# Side-chain swaps in a nanobody against Bgt-51569

The surface covered by this nanobody centred on a helix of Bgt-51569, a protein from the powdery mildew fungus Blumeria graminis. The helix displayed aromatic, charged and polar side chains, with strands and loops nearby. Every structure and binding outcome described here was predicted from models of the complex, and none was measured.

Target sequence: MRFLVTASTAALGYLFLLVPSVLGGITYWCGPGEEFSSDLADFYARQAGSGQVLNGDPKSPDYEVYRAHRFYGTNNSREPRIYLVQVVSVEPRIRMWRSEKRGWRACTML

Starting nanobody: QVQLVETGGGLVQAGGSLRLSCAASGNISSFSGIGWYRQAPGKQRELVAAIFSSGSTHYADSVQGRFTISRDNAKNAVYLQMNSLTPEDTAVYFCNAAPRTLSADPSDLSYWGQGTQVTVSS

In silico complex, binder last:
Amino acid sequence: MRFLVTASTAALGYLFLLVPSVLGGITYWCGPGEEFSSDLADFYARQAGSGQVLNGDPKSPDYEVYRAHRFYGTNNSREPRIYLVQVVSVEPRIRMWRSEKRGWRACTML
Amino acid sequence: QVQLVETGGGLVQAGGSLRLSCAASGNISSFSGIGWYRQAPGKQRELVAAIFSSGSTHYADSVQGRFTISRDNAKNAVYLQMNSLTPEDTAVYFCNAAPRTLSADPSDLSYWGQGTQVTVSS
């Protein structure tokens, strides 16, 4: 479900191959209009705590999640988008996820 | 260890302005960023604005264009200028300082002020 939600996900996969980080800044892309700078992601990662890691959080067999922090999208929504920053055991140490109806979608580092 | 003290909160009418101050006892250049969070009753604490060591800033969508964060290194302080206030801005505002290192135990590295109440009437 994470990559194959729609037919347009194949186009996003192609874009990952074509857009290396040219400008020296890293951006966490969570979808159109949902872009977060490395400065902001880093700031949130320093708020992350081990007690904020929840059983339903996304995980990977490739690493352990040490700490987590949640932040929210717009205040105008009854069901605002939830973003999750994780500090993990392997580089890159900061991972970001976006909430969906059921589960989480990984944000892409560009 | 750094202590953060917020001042400048209070009661103000809608459309009014307030300036919050966050004074640090330590050197603010030792942080990767300093931010203002707010928490309204029954809501999650949210980041309102941040200024980073790079000089870049971030604002929540709900305050973009109305709030301005700034830093005065000589006074070792960070300010939040809040204009065009609405009742939805009513909250306790907290200053937070992010350390430069990413340790395994962040609760010992992150610094919070006591909070200052902002109340926007009618």

Residues are numbered sequentially along each chain, without an antibody numbering scheme. At the start, binder Tyr37, Leu47, Phe52 and Ala98 surrounded target Phe43. Binder Ser54 and Ser56 hydrogen-bonded to target Asp39, while the CDR3 loop hydrogen-bonded to target Arg46, Gln47 and Arg67. Each variant was compared with its parent, the best design up to that point.

## p.Gly35Val

The p.Gly35Val variant was predicted to leave the nanobody far less able to bind the target. Binder Gly35, in CDR1, had only grazed target Phe43, and with valine the complex could not be modelled reliably. Glycine has no side chain, so a branched replacement may have crowded the space around the ring. The parent was kept.

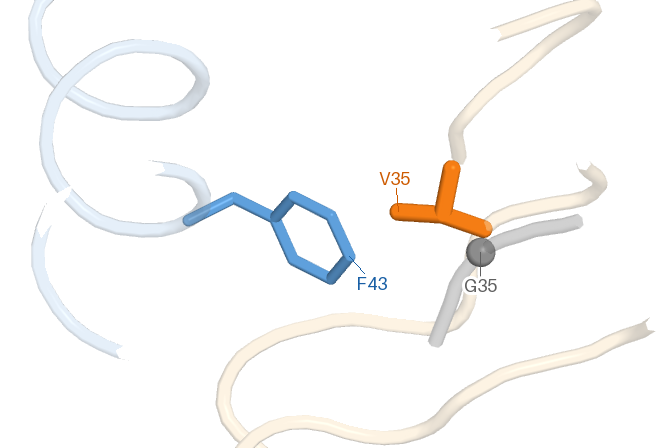
The p.Gly35Val swap beside target Phe43, with the old residue in gray, the new one in orange and the target in blue. Only one of the repeated predictions is pictured each time, with dashes for its possible hydrogen bonds; the discussion ignores those that don't recur across predictions.

## p.Gly35Ser

Introduced into the binder, p.Gly35Ser gave a severely compromised predicted affinity. Where glycine had lightly touched target Phe43, serine again yielded no dependable binding arrangement. Because serine is small and polar, this suggested that the position needed either the space glycine leaves or its backbone freedom. Glycine stayed.

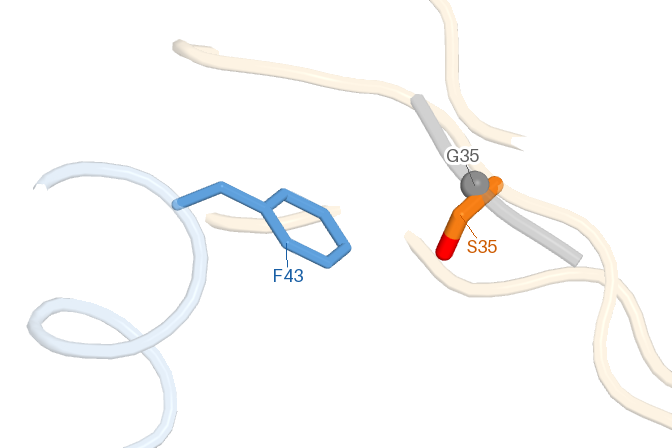
The p.Gly35Ser swap beside target Phe43.

## p.Ala98Leu

Introducing p.Ala98Leu greatly decreased the computed affinity. In CDR3, alanine had rested against target Phe43 and Arg46. Leucine kept those contacts and reached target Gln47, but binder Asn96 lost its hydrogen bond to that glutamine. The extra bulk probably disturbed a polar interaction worth more than the added packing, and the swap was dropped.

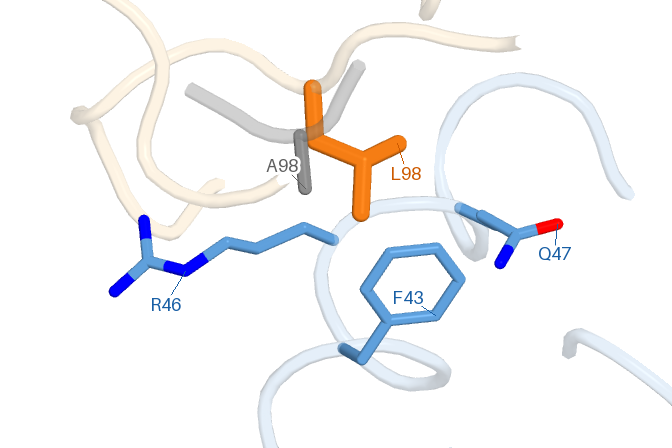
The p.Ala98Leu swap with target Phe43, Arg46 and Gln47.

## p.Gly35Trp/p.Ser56Ile/p.Asn96Glu

The main point about p.Gly35Trp/p.Ser56Ile/p.Asn96Glu was that it sharply weakened the modelled interaction. In the parent, binder Gly35 lay by target Phe43, while binder Ser56 and Asn96 hydrogen-bonded to target Asp39 and Gln47, respectively. The variant could not be placed with confidence and was discarded. Tryptophan alone might explain this, given the earlier swaps at that position, but the lost hydroxyl and the new charge could also have contributed.

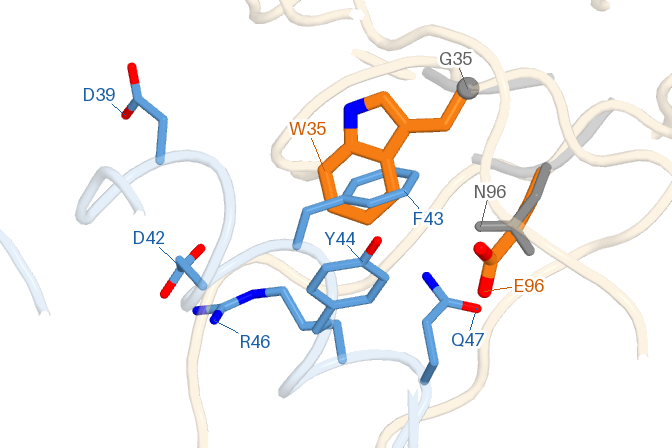
The p.Gly35Trp and p.Asn96Glu swaps, laid onto the parent's pose, near target Asp39, Phe43, Arg46 and Gln47.

## p.Ser32Met/p.Thr101Ser/p.Leu109Gln

For p.Ser32Met/p.Thr101Ser/p.Leu109Gln, the verdict was a predicted gain. In CDR1, Ser32 had only brushed target Asp42 and Arg46, whereas methionine packed against both and against target Phe43. Binder position 101 remained in marginal contact with target Arg46. Binder Leu109 had no consistent partner, and its glutamine replacement just reached target Arg46 and Arg67.

Methionine's long, flexible chain can lie along an aromatic ring and the carbon stems of charged residues, making it a plausible contributor, although no swap was tested alone. All three entered the new parent.

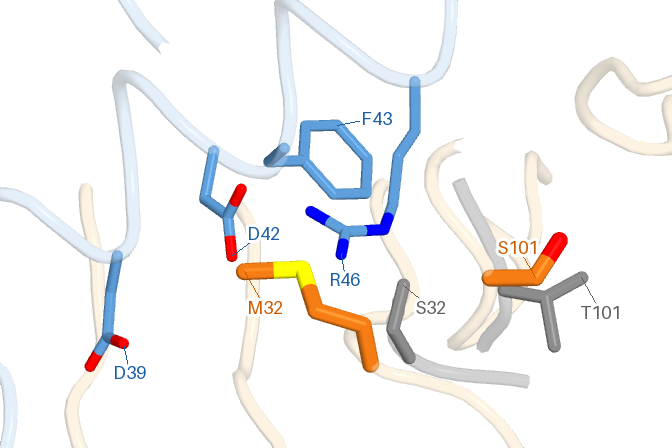
The p.Ser32Met and p.Thr101Ser swaps with target Asp39, Asp42, Phe43 and Arg46.

## p.Phe52Leu

Predicted affinity following p.Phe52Leu turned out much lower. In CDR2, Phe52 had covered target Asp39, Leu40 and Phe43. Leucine no longer reached target Leu40, and binder Ser54 lost its hydrogen bond to target Asp39. New contacts from binder Tyr37 to target Gln47 and from binder Ala50 to target Phe43 did not compensate. The broad ring seemed better shaped to span this part of the helix, and it was retained.

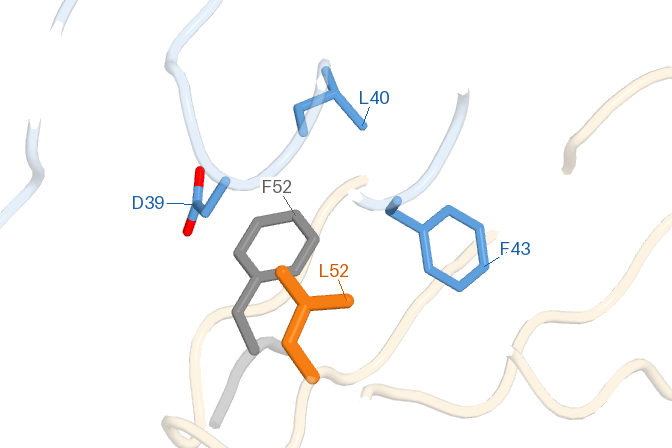
The p.Phe52Leu swap with target Asp39, Leu40 and Phe43.

## p.Ala104Asp

The p.Ala104Asp variant was expected to leave the nanobody better able to bind. Alanine at this CDR3 position had packed against target Tyr66. Aspartate preserved that contact and formed a salt bridge with target Arg93, while binder Asn96 gained packing against target Phe43. Reaching a neighbouring arginine that alanine had left unengaged probably helped. This variant became the parent.

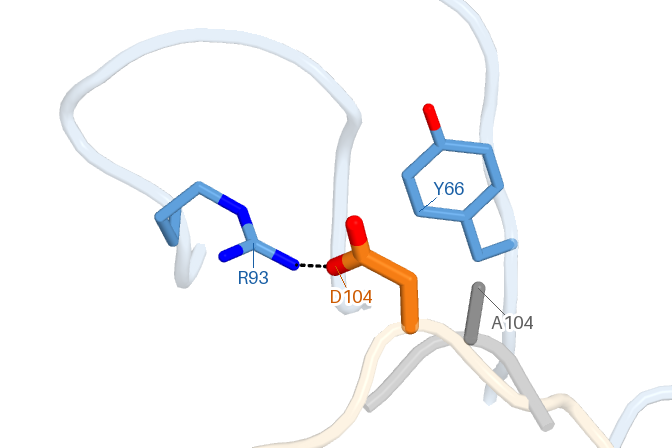
The p.Ala104Asp swap with target Tyr66 and Arg93.

## p.Met32Asp

Once in the binder, p.Met32Asp gave a computed affinity that was badly compromised. Methionine had lain across target Asp42, Phe43 and Arg46. Aspartate kept only the arginine, with which it formed a salt bridge, and binder Asn96 lost its packing against target Phe43. An exposed charge pair apparently could not replace nonpolar coverage, and repulsion from target Asp42 may have added to the cost. Methionine stayed.

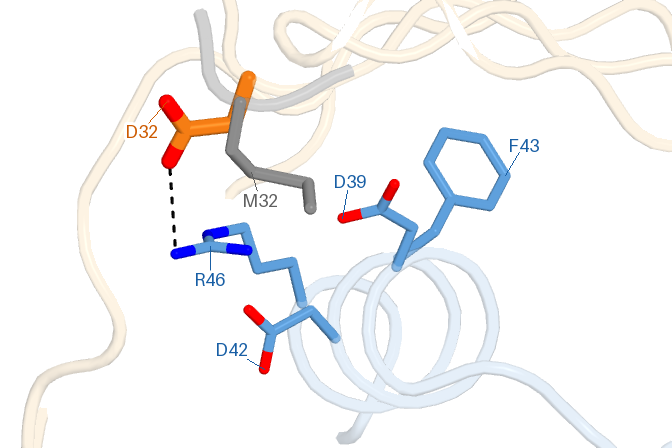
The p.Met32Asp swap with target Asp39, Asp42, Phe43 and Arg46.

## p.Pro106Asp

Introducing p.Pro106Asp increased the predicted affinity. In CDR3, proline had touched target Ser50 and shared a backbone hydrogen bond with it. Aspartate packed against target Gly49 and Ser50 and hydrogen-bonded to the serine's backbone and side chain. Binder Gln109 also settled against target Ala48 and bonded to its backbone, although binder Met32 lost its packing against target Arg46.

A carboxylate readily accepts hydrogen bonds from backbone amides and hydroxyls, which may explain why it suited this stretch of small target residues. The swap was carried forward.

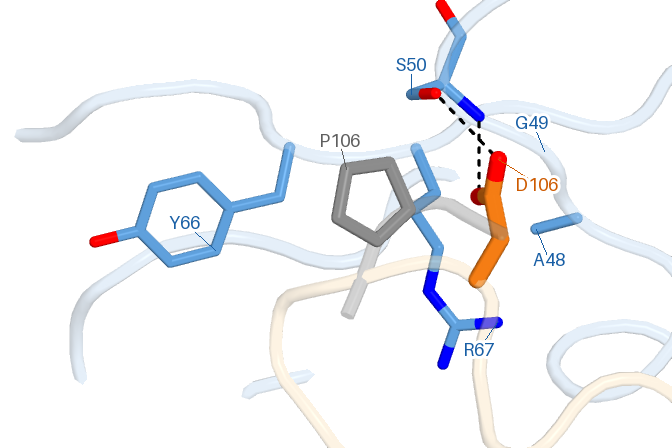
The p.Pro106Asp swap with target Ala48, Gly49, Ser50, Tyr66 and Arg67.

## p.Met32Tyr/p.Gly35Met/p.Pro99Glu

The thing to know about p.Met32Tyr/p.Gly35Met/p.Pro99Glu was that it greatly weakened the predicted interaction. Binder Met32 had contacted target Asp42 and Phe43, binder Gly35 had bordered the same ring, and binder Pro99 had held target Arg46. No trustworthy complex emerged for the variant. The result matched the other replacements of Gly35, though the swaps' effects could not be separated. The parent was unchanged.

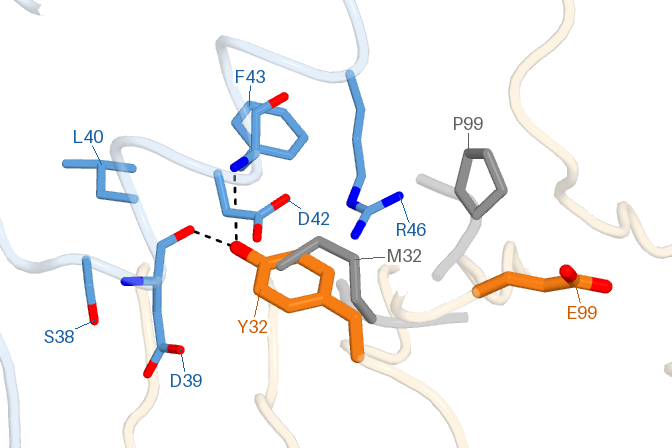
The p.Met32Tyr and p.Pro99Glu swaps near target Asp39, Asp42, Phe43 and Arg46.

## p.Pro99Ser

The computed verdict on p.Pro99Ser was roughly neutral. Serine gave up proline's packing against target Arg46 but kept the backbone hydrogen bond, suggesting that the main chain mattered more at this CDR3 position. Elsewhere, binder Gln109 moved from target Ala48 to target Arg46 and Arg67, binder Tyr37 gained contact with target Gln47, and binder Leu102 lost its backbone bond to target Arg93. These changes may have offset one another. Proline was kept.

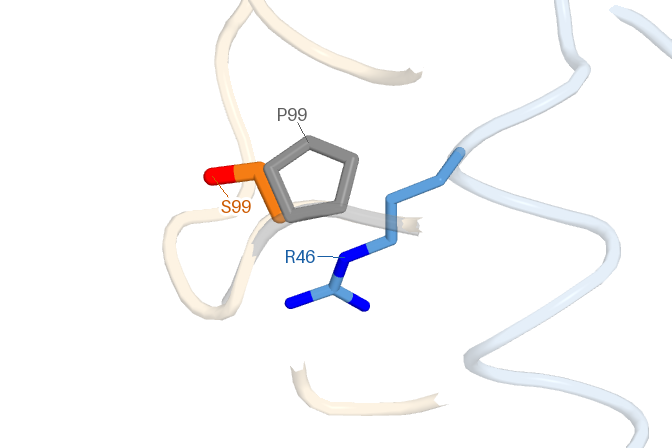
The p.Pro99Ser swap beside target Arg46.

## p.Gly33Met

Modelled affinity following p.Gly33Met turned out far lower. Like binder Gly35, this CDR1 glycine had only skimmed target Phe43, and replacing it left the nanobody without a convincing placement. Methionine may have crowded the ring or altered the loop's shape, so a faint contact need not mean spare room. The swap was dropped.

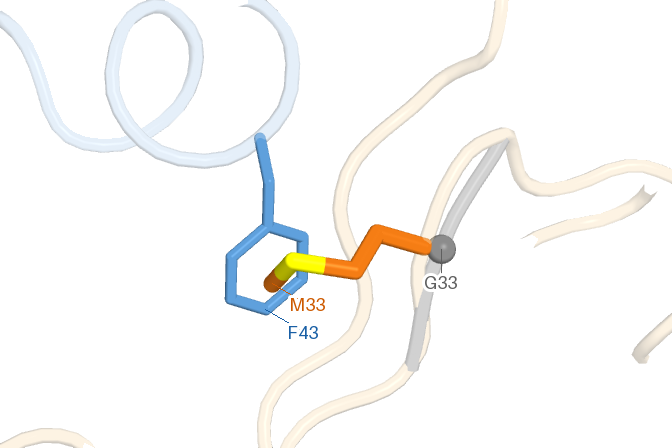
The p.Gly33Met swap, laid onto the parent's pose, beside target Phe43.

## p.Phe52Leu in the later parent

In the parent now carrying Asp104 and Asp106, p.Phe52Leu was predicted to leave the nanobody much less able to bind. Leucine again touched target Asp39 and Phe43 but missed target Leu40. This time the accompanying loss was the packing of binder Asn96 against target Phe43. The missing Leu40 contact was common to both attempts, making it the likelier explanation. Phenylalanine stayed.

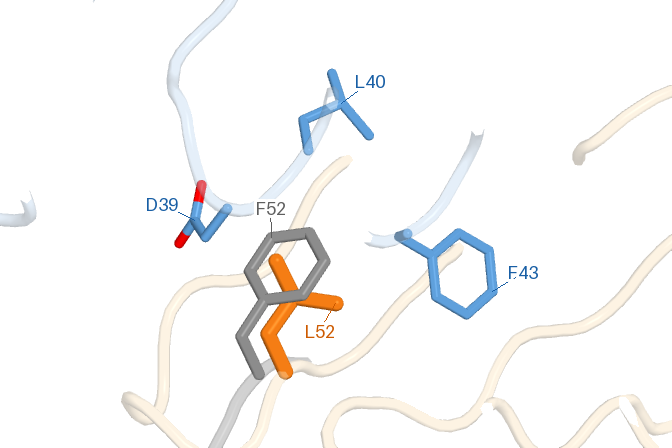
The p.Phe52Leu swap in the later parent, with target Asp39, Leu40 and Phe43.

## p.Met32Leu

Introduced into the binder, p.Met32Leu gave a predicted affinity that was essentially conserved. Leucine matched methionine's contacts with target Asp42 and Phe43 and added target Arg46. Binder Asp106 gained a salt bridge with target Arg67, while binder Gln109 stopped packing against target Ala48. Set beside the aspartate result, this suggested that an aliphatic side chain mattered more than its exact shape. The parent kept methionine.

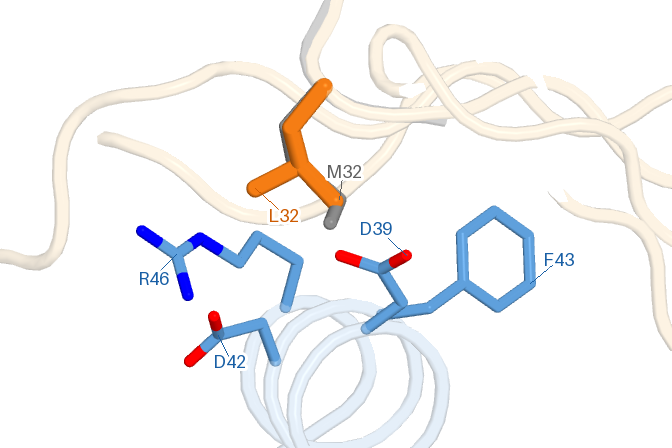
The p.Met32Leu swap with target Asp39, Asp42, Phe43 and Arg46.

## p.Asp104Tyr

Introducing p.Asp104Tyr left the computed affinity about the same. Tyrosine gave up the salt bridge but packed against target Tyr66, Ser89 and Arg93. Binder Ser103 gained a backbone hydrogen bond to target Arg93, binder Asp106 paired with target Arg67, and binder Gln109 lost its packing against target Ala48. Broader packing and these neighbouring bonds apparently made up for the charge, so an acid was not essential here. Aspartate remained in the parent.

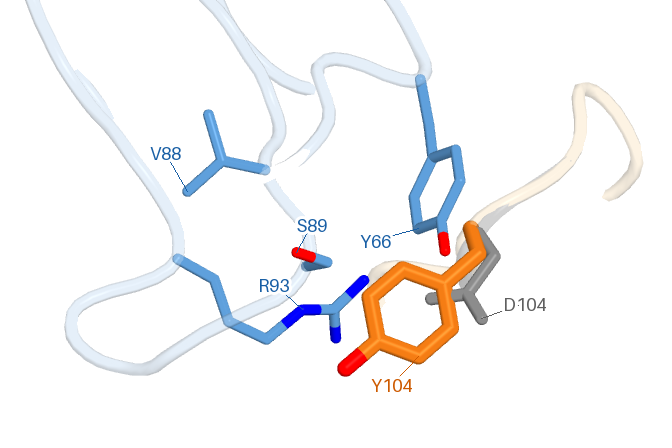
The p.Asp104Tyr swap with target Tyr66, Val88, Ser89 and Arg93.

## p.Gly33Leu/p.Asp104Gln/p.Ser110Arg

The upshot of p.Gly33Leu/p.Asp104Gln/p.Ser110Arg was a far weaker predicted interaction. Binder Gly33 had flanked target Phe43, binder Asp104 had engaged target Tyr66 and Arg93, and binder Ser110 had hydrogen-bonded to target Gln47 and the backbone of target Arg46. The variant gave no reliable complex and was set aside. Bulk in place of the glycine, or a long arginine in place of the closely bonded serine, could have been responsible, but neither was isolated.

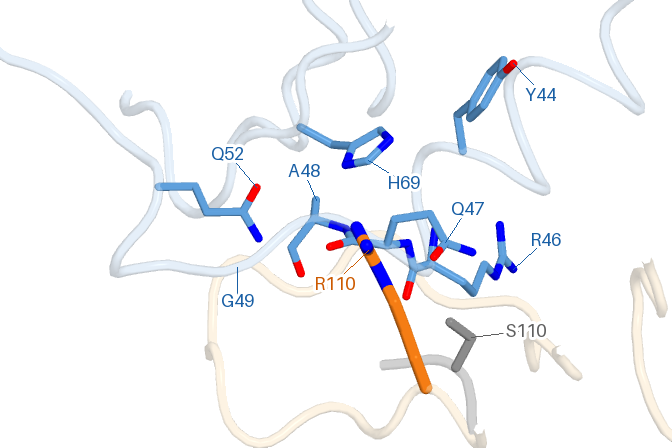
The p.Ser110Arg swap, laid onto the parent's pose, near target Arg46, Gln47 and Ala48.

## The resulting design and the target's preferences

The best design carried p.Ser32Met/p.Thr101Ser/p.Ala104Asp/p.Pro106Asp/p.Leu109Gln. It was predicted to bind far better than the starting nanobody, and its interface was modelled with confidence.

Final nanobody: QVQLVETGGGLVQAGGSLRLSCAASGNISSFMGIGWYRQAPGKQRELVAAIFSSGSTHYADSVQGRFTISRDNAKNAVYLQMNSLTPEDTAVYFCNAAPRSLSDDDSDQSYWGQGTQVTVSS

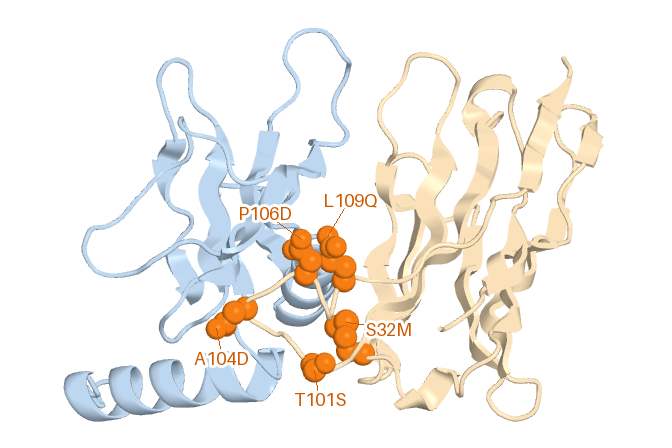
The whole final complex, with the target in pale blue, the binder in pale orange and the side chains that differ from the start as orange spheres.

The predictions favored a binder that enclosed target Phe43 without crowding it. On the binder, that meant glycine at 33 and 35, a small alanine at 98, methionine or leucine at 32, and phenylalanine at 52 to reach target Leu40. Around this core, the favored designs kept hydrogen bonds from binder Ser54 and Ser56 to target Asp39, from binder Asn96 and Ser110 to target Gln47, and from the CDR3 backbone to target Arg46.

Farther out, the predictions favored aspartate at binder position 106, facing target Ser50, and aspartate or tyrosine at 104, facing target Tyr66 and Arg93. Binder position 99 accepted proline or serine. They disfavored added bulk at binder positions 33, 35 and 98, leucine in place of the ring at 52, and a negative charge at 32, even when it formed a salt bridge.